HscB, a co-chaperone from Enterobacteriaceae, posed a mixed chemical problem. The site joined helices, where hydrophobic side chains lay among amides and charges, to a glycine-rich tail carrying both acid and base. An antibody Fv had to cover the nonpolar patches while satisfying the polar groups around them. All structures and outcomes described here were computed, and none came from an assay.

Target sequence: MDYFTLFGLPAQYPIDLQALTIRFQDLQRQYHPDKFASGTQAEQLAAVSHSATINQAWQTLRHPLARAEYLLSLHGFDLASEQHTGTRHGVSDGTAGTARRAG

Starting Fv: VH: EVQLLESGGGLVQPGGSLRLSCAASGFIFSVAGMSWVRQAPGKGLEWVSAISSSGGSTYYADSVKGRFTISRDNSKNTLYLQMNSLRAEDTAVYYCAKAYFDGEPFYFWGQGTLVTVSS VL: DIVMTQSPDSLAVSLGERATINCKSSQSLSDSDDEINDLAWYQQKPGQPPKLLIYWDLPYDSGVPDRFSGSGSGTDFTLTISSLQAEDVAVYYCQQFYTYPYTFGQGTKVEIK

Folding the sequences together gives this model.
């Protein structure tokens, strides 16, 4: 599932930022790890995993450069064609503050 | 139920050291970005330091850089702030603050622990 | 460092009236005009830690009363309380989370009358 489908948006560069933000918050409310604090370990891990994916998709689509790079990757183009294998993983050591300079 | 409990505050002489701890429970600590934010008596909020969820990245306000060290032990669900070379202007309530993910705002805060730097 | 400047320093508003708090950043809080600004608003009542109200111009969660709204662009941001309630008496802080070090405004005290 691509990030545009995750937010129910068309896969195109022009984006409705308000719609994106509302969809992001709705999805985060469903999977916020704190809402599953009394759940099973499996439920907590699933909430953390889904929330991390939602956050990564949000950070990618909200920034014009990152959005454009992602769109190109959906069509088989990789602008970072040389391998920086550590830079494309989830949010575990990434920070939203440093990542926004790339967009 | 999310809980953040700061400890280790107290009275210390200028030039002294303290280590603050923040015990976390009720959430998965290892995925949360954490910060220290301080508030001098009767004053506003000042961000002090942040650490990424894994502990791989650390950040400091210029006023504390080189004197304070943030760290975390994810196996103990504990955040730390080592404060060295303390000055009178470091006198404040120190809050442990939790972000949802790295680099996001602080949606849950502990009760704070008072640090007083006075001769 | 990004300097965050709030105005006014204090504000007295009658119950049920609108309260408006302004926050100005010393530089843009986004990479372009087509991005949402990395700004948050916090409420702090006496003797309590701060509470997140708004970030990215939207309420943090459904528990934030509808009377609170954020807006702004470029370097000028506004927190609006559309109909002030007694429980809204607090100090309000804006905070940028665009780049480290993160910085807060100096605070705006909101009072009744």
């Amino acid at each position: 599932m691509d990030y545009f489908t995750l937010f129910g948006l068309p896969a195109q560069y022009p984006i409705d930022l308000q719609a994106l933000t509302i969809r992001f918050q709705d999805l985060q409310r469903q999977y916020h790890p704190d809402k599953f604090a009394s759940g099973t370990q499996a439920e907590q891990l699933a909430a953390v995993s889904h929330s991390a994916t939602i956050n990564q998709a949000w950070q990618t689509l909200r920034h014009p450069l990152a959005r454009a790079e992602y769109l190109l990757s959906l069509h088989g183009f990789d602008l970072a064609s040389e391998q920086h294998t550590g830079t494309r993983h989830g949010v575990s050591d990434g920070t939203a503050g440093t990542a926004r300079r790339a967009g | 139920e999310v809980q953040l409990l700061e400890s280790g505050g107290g009275l210390v002489q200028p030039g002294g050291s303290l280590r603050l701890s923040c015990a976390a429970s009720g959430f998965i600590f290892s995925v949360a970005g954490m910060s220290w934010v301080r508030q001098a008596p009767g004053k506003g909020l000042e961000w002090v330091s942040a650490i990424s969820s894994s502990g791989g990245s650390t950040y400091y306000a210029d006023s504390v850089k080189g004197r304070f060290t943030i760290s975390r032990d994810n196996s103990k669900n504990t955040l730390y702030l080592q404060m060295n070379s303390l000055r009178a202007e470091d006198t404040a309530v120190y809050y442990c603050a939790k972000a949802y993910f790295d680099g996001e705002p602080f949606y849950f805060w502990g009760q704070g622990t008072l640090v007083t730097v006075s001769s | 460092d990004i300097v965050m400047t709030q105005s006014p320093d204090s504000l007295a508003v009658s119950l049920g009236e609108r309260a408006t708090i302004n926050c100005k950043s010393s530089q843009s809080l986004s990479d372009s005009d087509d991005e949402i600004n990395d700004l948050a608003w916090y409420q702090q009542k006496p003797g309590q830690p701060p509470k997140l109200l708004i970030y990215w111009d939207l309420p943090y969660d459904s528990g934030v009363p509808d009377r609170f709204s954020g807006s702004g662009s470029g370097t000028d941001f506004t927190l609006t309380i559309s109909s002030l309630q007694a429980e809204d008496v607090a100090v309000y802080y804006c905070q940028q989370f665009y780049t480290y070090p993160y910085t807060f405004g100096q605070g705006t005290k909101v009072e009744i009358k």

Numbering runs sequentially along each chain, not by an antibody scheme. Antibody residues are marked heavy or light, and unmarked residues belong to HscB. Each variant was made from, and compared with, the best design up to that point, called the working design.

What heavy p.Glu104Gln (CDR-H3) and light p.Tyr100Phe (CDR-L3) produced was essentially unaltered predicted binding, so neither was kept. The heavy glutamate had hydrogen-bonded to Asn55, whereas in a shifted pose the glutamine bonded to Gln28, trading one amide partner for another. Neither ring at light 100 held a lasting contact.

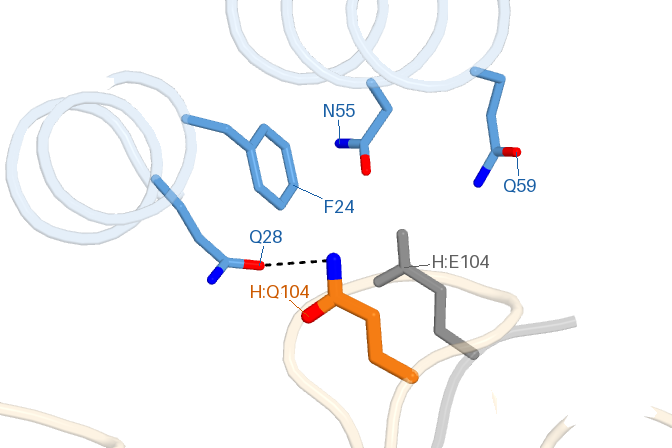
Heavy p.Glu104Gln near Gln28 and Asn55, with the old side chain gray, the new one orange and target residues blue. Dashes in these pictures mark polar contacts in a single prediction; the description keeps to bonds found in a majority of the models.

With light p.Asp34Tyr (CDR-L1) and light p.Tyr98Gln (CDR-L3), modelled binding came out weaker than for the working design. The original residues had only grazed Leu17 and Arg100, respectively. The variant could not be placed reliably, and such faint contacts did not explain why.

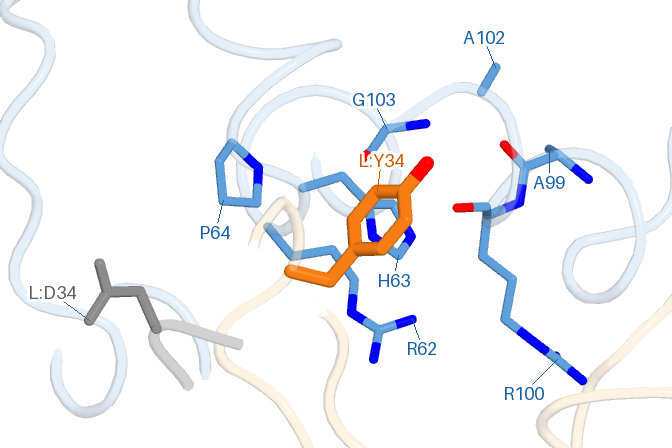
Light p.Asp34Tyr near Arg62, His63 and Pro64, with the variant laid onto the earlier pose.

Predicted affinity following heavy p.Gly26Glu (CDR-H1) and light p.Tyr98Val turned out about the same, and the working design stood. The glutamate brushed Asp34 as well as the glycine's neighbor Ala37, while the valine gave up a marginal contact with Arg100. As the Fv shifted, light Tyr55 gained Gln25 and light Glu35 lost His63 and Pro64, perhaps an even exchange.

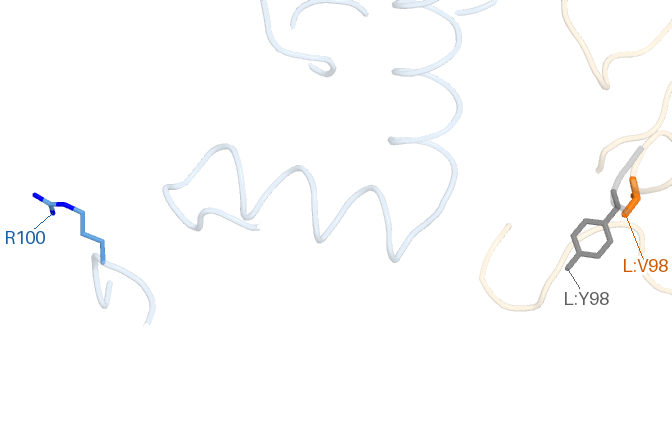
Light p.Tyr98Val beside Arg100.

Heavy p.Glu104Gln together with light p.Tyr60Phe (CDR-L2) produced tighter predicted binding, and both entered the working design. The glutamine again exchanged Asn55 for Gln28, and light 60 went from skimming Arg29 to a backbone hydrogen bond with it. Heavy Tyr100 gained a backbone bond to His32, and light Tyr55 engaged Gln25 and Gln28. Closer seating along this helix was a plausible cause, though neither substitution was tested alone.

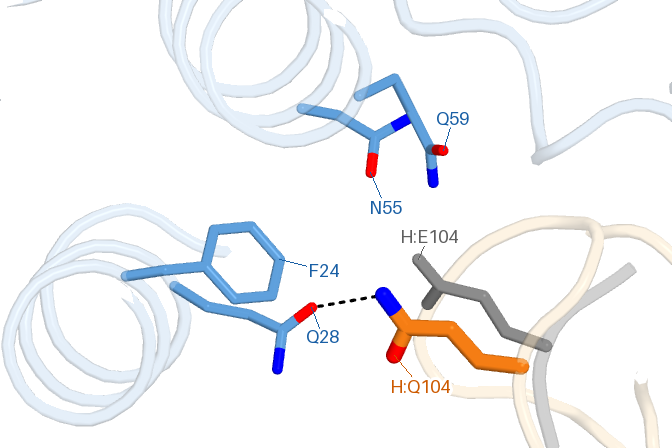
Heavy p.Glu104Gln among Phe24, Gln28, Asn55 and Gln59.

With heavy p.Tyr59Gln (CDR-H2), heavy p.Tyr100Thr and heavy p.Gln104Ser (both CDR-H3), computed binding came out far weaker, and no dependable pose emerged. Heavy Tyr59 had held no stable contact, but heavy Tyr100 had lain against Gln28, Arg29 and His32, and heavy Gln104 had bonded to Gln28. The shorter replacements probably could not span those distances.

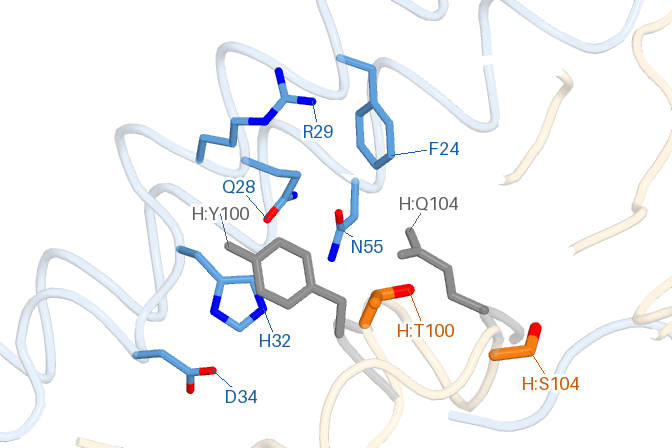
Heavy p.Tyr100Thr and p.Gln104Ser near Gln28, Arg29 and His32.

Predicted affinity following light p.Tyr55Ile (framework) and light p.Tyr100Phe turned out higher, and both were carried forward. The isoleucine lost the tyrosine's bond to Gln28 and kept only a trace of its Gln25 contact. The phenylalanine rested against Ala96 and Ala99, where tyrosine had merely brushed Ala102. A ring without a hydroxyl may have suited those methyl groups, although it had brought no gain in its earlier pairing.

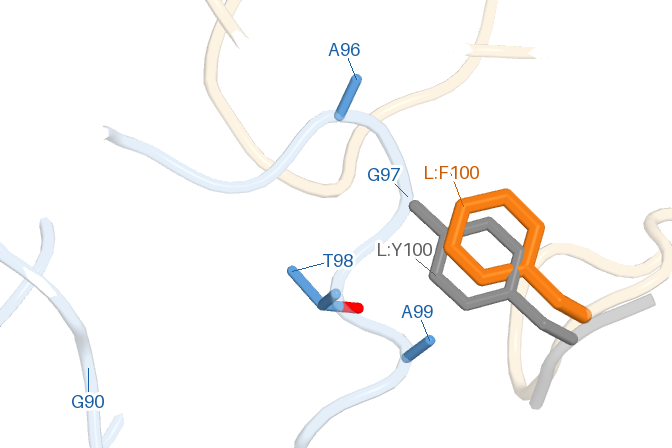
Light p.Tyr100Phe beside the tail from Ala96 to Ala99.

What heavy p.Ile28Val (CDR-H1) and heavy p.Gly103Gln (CDR-H3) produced was weaker predicted binding. The isoleucine had covered Pro33 and Gln44, while the shorter valine met Val48 instead. Heavy 103 stayed at the fringe of the tail, near Thr98. The Fv moved, and both the heavy Tyr107 hydrogen bond to Asp34 and the light Phe100 contact with Ala99 disappeared, which may account for the decline.

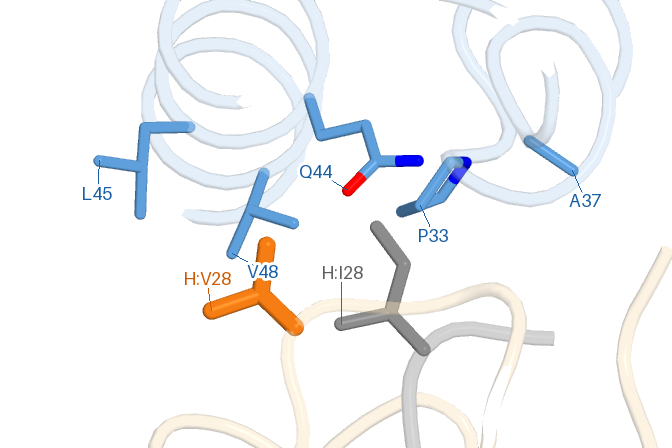
Heavy p.Ile28Val near Pro33, Gln44 and Val48.

With heavy p.Tyr59Phe and heavy p.Tyr100Phe, modelled binding came out weaker. Heavy 59 lost only a glancing contact with Ala96. At heavy 100, phenylalanine preserved the contacts with Gln28 and His32, including the backbone bond, but no longer reached Arg29. The hydroxyl may therefore have helped on this polar stretch.

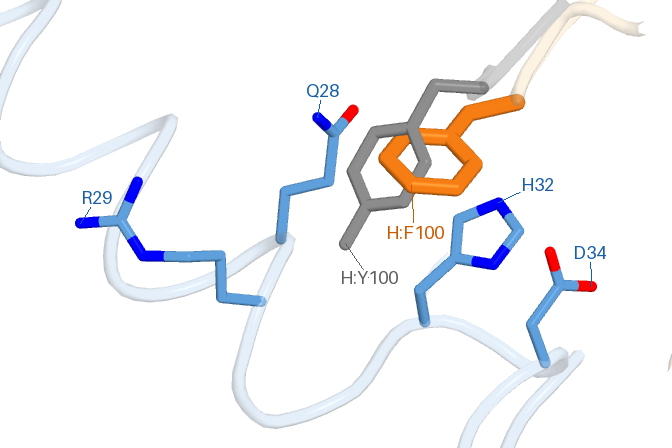
Heavy p.Tyr100Phe beside Gln28, Arg29 and His32.

Computed affinity following light p.Asp34Leu, light p.Asp38Gln (both CDR-L1) and light p.Phe97Tyr (CDR-L3) turned out much lower, with no trustworthy pose. Light Asp34 and light Phe97 had been peripheral, but light Asp38 had formed a salt bridge with Arg62. A neutral amide cannot replace that charge pairing, making it a likely contributor.

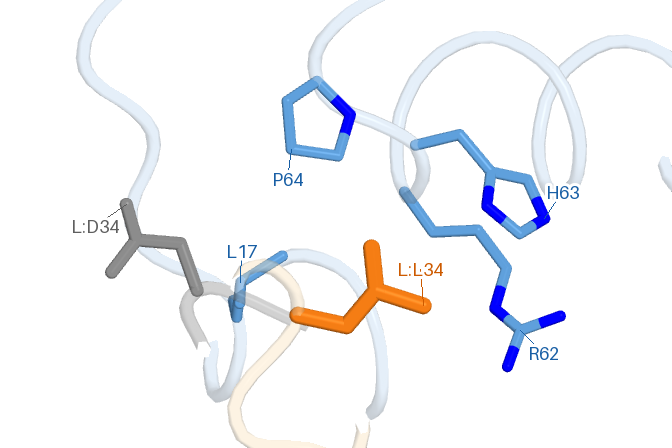
Light p.Asp34Leu near Leu17, Arg62 and Pro64.

Heavy p.Gly103Gln and light p.Asp61Asn (CDR-L2) produced weaker predicted binding. Light 61 remained at the edge of Arg29, and the glutamine skimmed the tail from Thr98 to Arg101 without gripping it. Heavy Tyr107 again lost Asp34, hinting that a side chain in place of this glycine disturbed the loop.

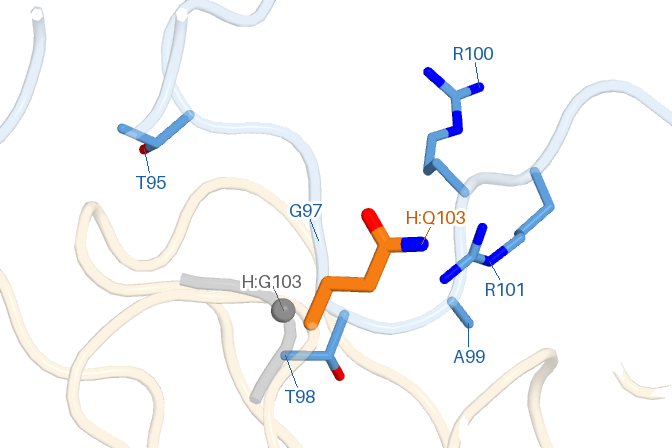
Heavy p.Gly103Gln alongside Thr98, Arg100 and Arg101.

With heavy p.Ser57Glu (CDR-H2), heavy p.Tyr100Asp and light p.Ser32Asp (CDR-L1), predicted binding came out far weaker. Heavy Asp100 retained His32 but lost Gln28 and Arg29, and brought its negative charge close to Asp34. Heavy Asp102 likewise approached Asp93, and the heavy Tyr107 bond was lost. Heavy Glu57 hovered near Asp93, while light Asp32 settled against Pro64. Repulsion between acids probably added to the cost of removing the ring.

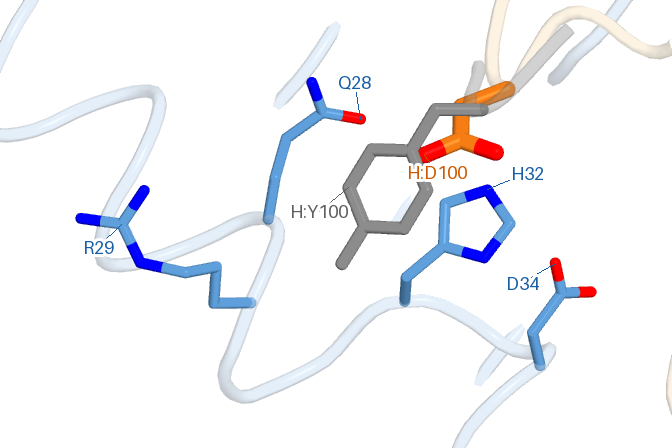
Heavy p.Tyr100Asp near Arg29, His32 and Asp34.

Modelled affinity following heavy p.Ser52Lys (CDR-H2), heavy p.Asp102Glu (CDR-H3) and light p.Phe97Tyr turned out much lower. The serine had hydrogen-bonded to Asp93, whereas the lysine lay against Arg101, positive beside positive. Heavy 102 lost its hold on Gly94, and light 97 its faint contact with Thr98. The displaced Fv also forfeited the salt bridge from heavy Lys98 to Asp34 and the backbone bond from heavy Tyr100 to His32, so the damage seemed to spread from tail to helices.

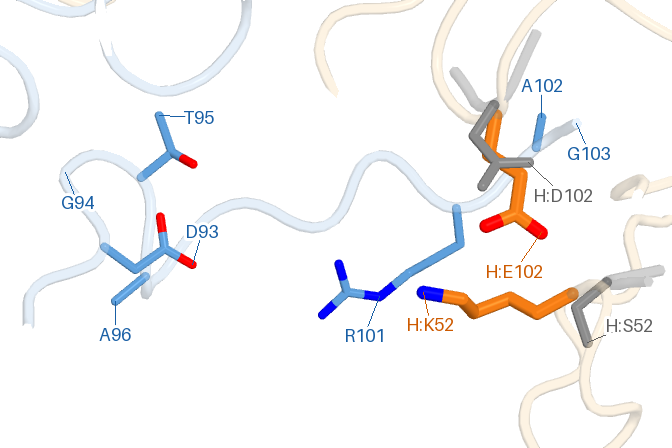
Heavy p.Asp102Glu and p.Ser52Lys near Asp93, Gly94 and Arg101.

What light p.Ile55Tyr, light p.Phe60Pro and light p.Phe100Tyr produced was far weaker predicted binding. The two reversions gained a backbone bond to Gln25 at light 55 but surrendered Ala96 and Ala99 at light 100. Proline, which lacks an amide hydrogen and constrains the backbone, lost the bond to Arg29. Both losses could have contributed.

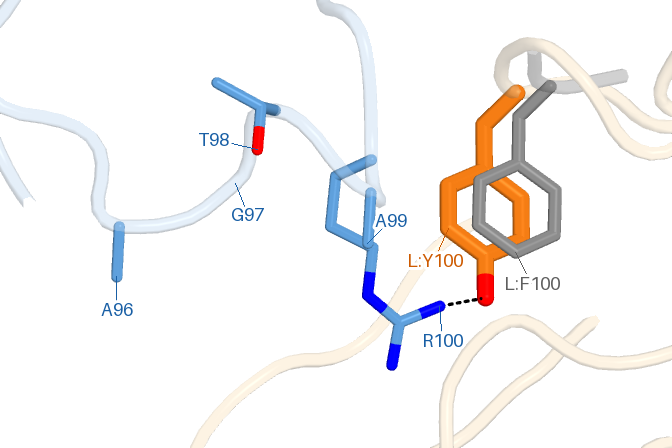
Light p.Phe100Tyr beside Ala96, Thr98 and Ala99.

With light p.Ser32Asp, light p.Tyr98Ala and light p.Thr99Met (CDR-L3), computed binding came out stronger, and all three joined the working design. Methionine lay against Arg101, where threonine had found no partner, and its flexible chain plausibly suited the arginine's aliphatic stem. The alanine came just within reach of Arg100 and Arg101, perhaps leaving them more room than tyrosine had. The aspartate held no lasting contact, and the credit could not be divided.

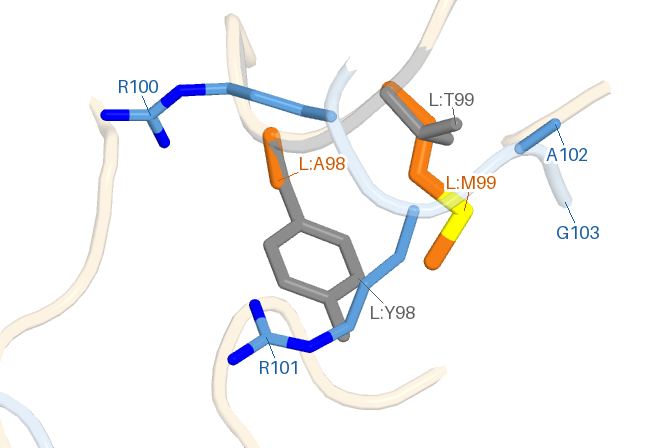
Light p.Thr99Met and p.Tyr98Ala beside Arg100 and Arg101.

Predicted affinity following light p.Asp31Ser (CDR-L1) and light p.Phe100Gly turned out lower. The aspartate had formed a salt bridge with Arg101, which neutral serine could not maintain. Light Phe100 had by then been only loosely against the tail, as was the glycine, so the lost charge pair was the more visible explanation.

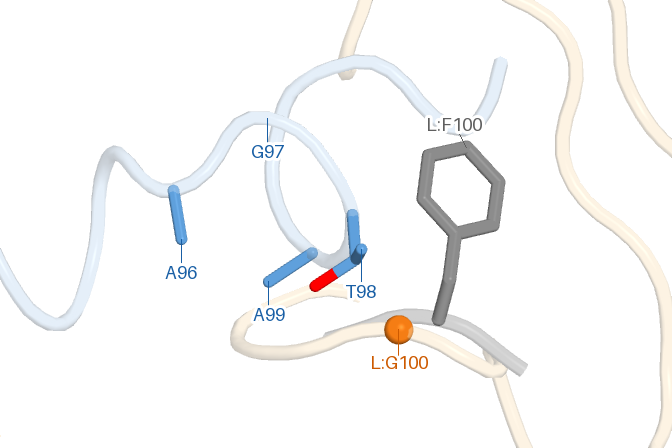
Light p.Phe100Gly near Gly97, Thr98 and Ala99.

Heavy p.Tyr100Trp and light p.Leu58Gly (CDR-L2) produced far weaker modelled binding. Tryptophan only grazed Gln28 and His32, without the tyrosine's backbone bond or Arg29 contact, suggesting that the larger ring fitted poorly. Glycine left nothing to cover Thr21, Ile22 and Gln25, where the leucine had nestled.

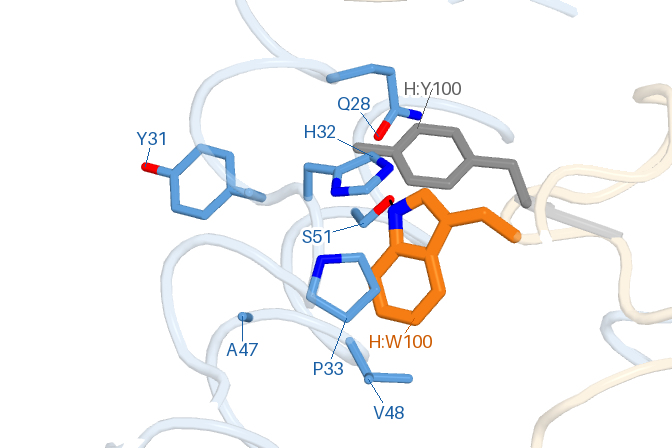
Heavy p.Tyr100Trp near Gln28 and His32, with the old binder laid onto the new pose.

With light p.Asp33Glu and light p.Ile36Glu (both CDR-L1), predicted binding came out far weaker. Light 33 engaged nothing in either form. The isoleucine had sat against Leu17 and Trp58 and made a backbone bond to Arg62. Glutamate exchanged all of this for a hydrogen bond to Thr21, probably poor compensation for putting a charge by a hydrophobic patch.

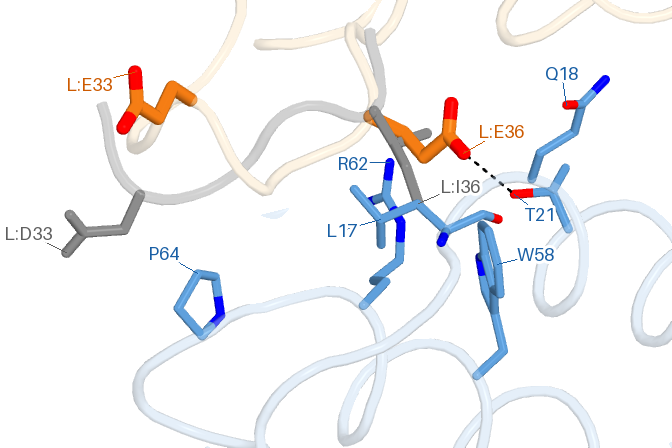
Light p.Ile36Glu and p.Asp33Glu near Leu17, Thr21, Trp58 and Arg62.

Computed affinity following heavy p.Tyr100Phe, heavy p.Gly103Trp and heavy p.Tyr107Asn (all CDR-H3) turned out lower. In an altered pose, phenylalanine kept His32 but lost Gln28 and Arg29. Tryptophan brushed Arg88 instead of the glycine's neighbors Gly97, Thr98 and Arg100. Asparagine, apparently too short, lost the hydrogen bond to Asp34.

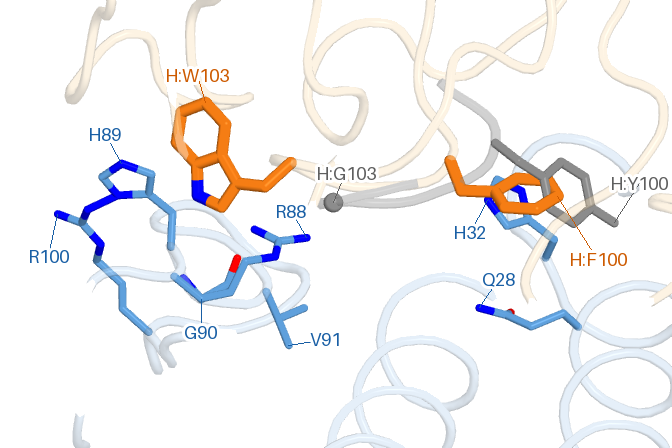
Heavy p.Gly103Trp and p.Tyr100Phe with Gln28, His32 and Arg88.

The best design overall combined heavy p.Glu104Gln with light p.Ser32Asp, p.Tyr55Ile, p.Tyr60Phe, p.Tyr98Ala, p.Thr99Met and p.Tyr100Phe. It was predicted to bind far better than the starting Fv, through a confidently modelled interface.

Final Fv: VH: EVQLLESGGGLVQPGGSLRLSCAASGFIFSVAGMSWVRQAPGKGLEWVSAISSSGGSTYYADSVKGRFTISRDNSKNTLYLQMNSLRAEDTAVYYCAKAYFDGQPFYFWGQGTLVTVSS VL: DIVMTQSPDSLAVSLGERATINCKSSQSLSDDDDEINDLAWYQQKPGQPPKLLIIWDLPFDSGVPDRFSGSGSGTDFTLTISSLQAEDVAVYYCQQFAMFPYTFGQGTKVEIK

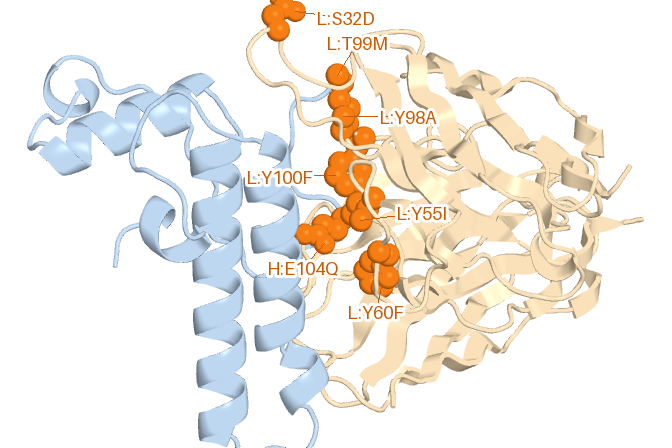
The final complex, with HscB pale blue, the Fv pale orange and side chains that differ from the start as orange spheres.

On the helices, the predictions favored hydrophobic cover: light Ile36 over Leu17 and Trp58, light Trp56 over Phe24 and Trp58, light Leu58 over Thr21 and Ile22, heavy Ile28 over Pro33 and Gln44, and heavy Phe101 against Ser51 and Asn55. Along Gln28, Arg29 and His32 they favored tyrosine at heavy 100, supported by the backbone bond from light Phe60 to Arg29. They also favored complementary polar groups, with heavy Lys98 and heavy Tyr107 at Asp34, light Asp38 at Arg62 and Arg100, and light Asp31 at Arg101. The tail was best served by light Met99 along Arg101, heavy Ser52 and heavy Asp102 at Thr95, and glycine at heavy 103.

Because substitutions always came in groups, these preferences remained inferences. The predictions argued against replacing heavy Tyr100, adding bulk at heavy 103, putting proline at light 60, stripping or charging the hydrophobic contacts, neutralizing the salt bridges, and placing an acid beside Asp34 or a base beside Arg101.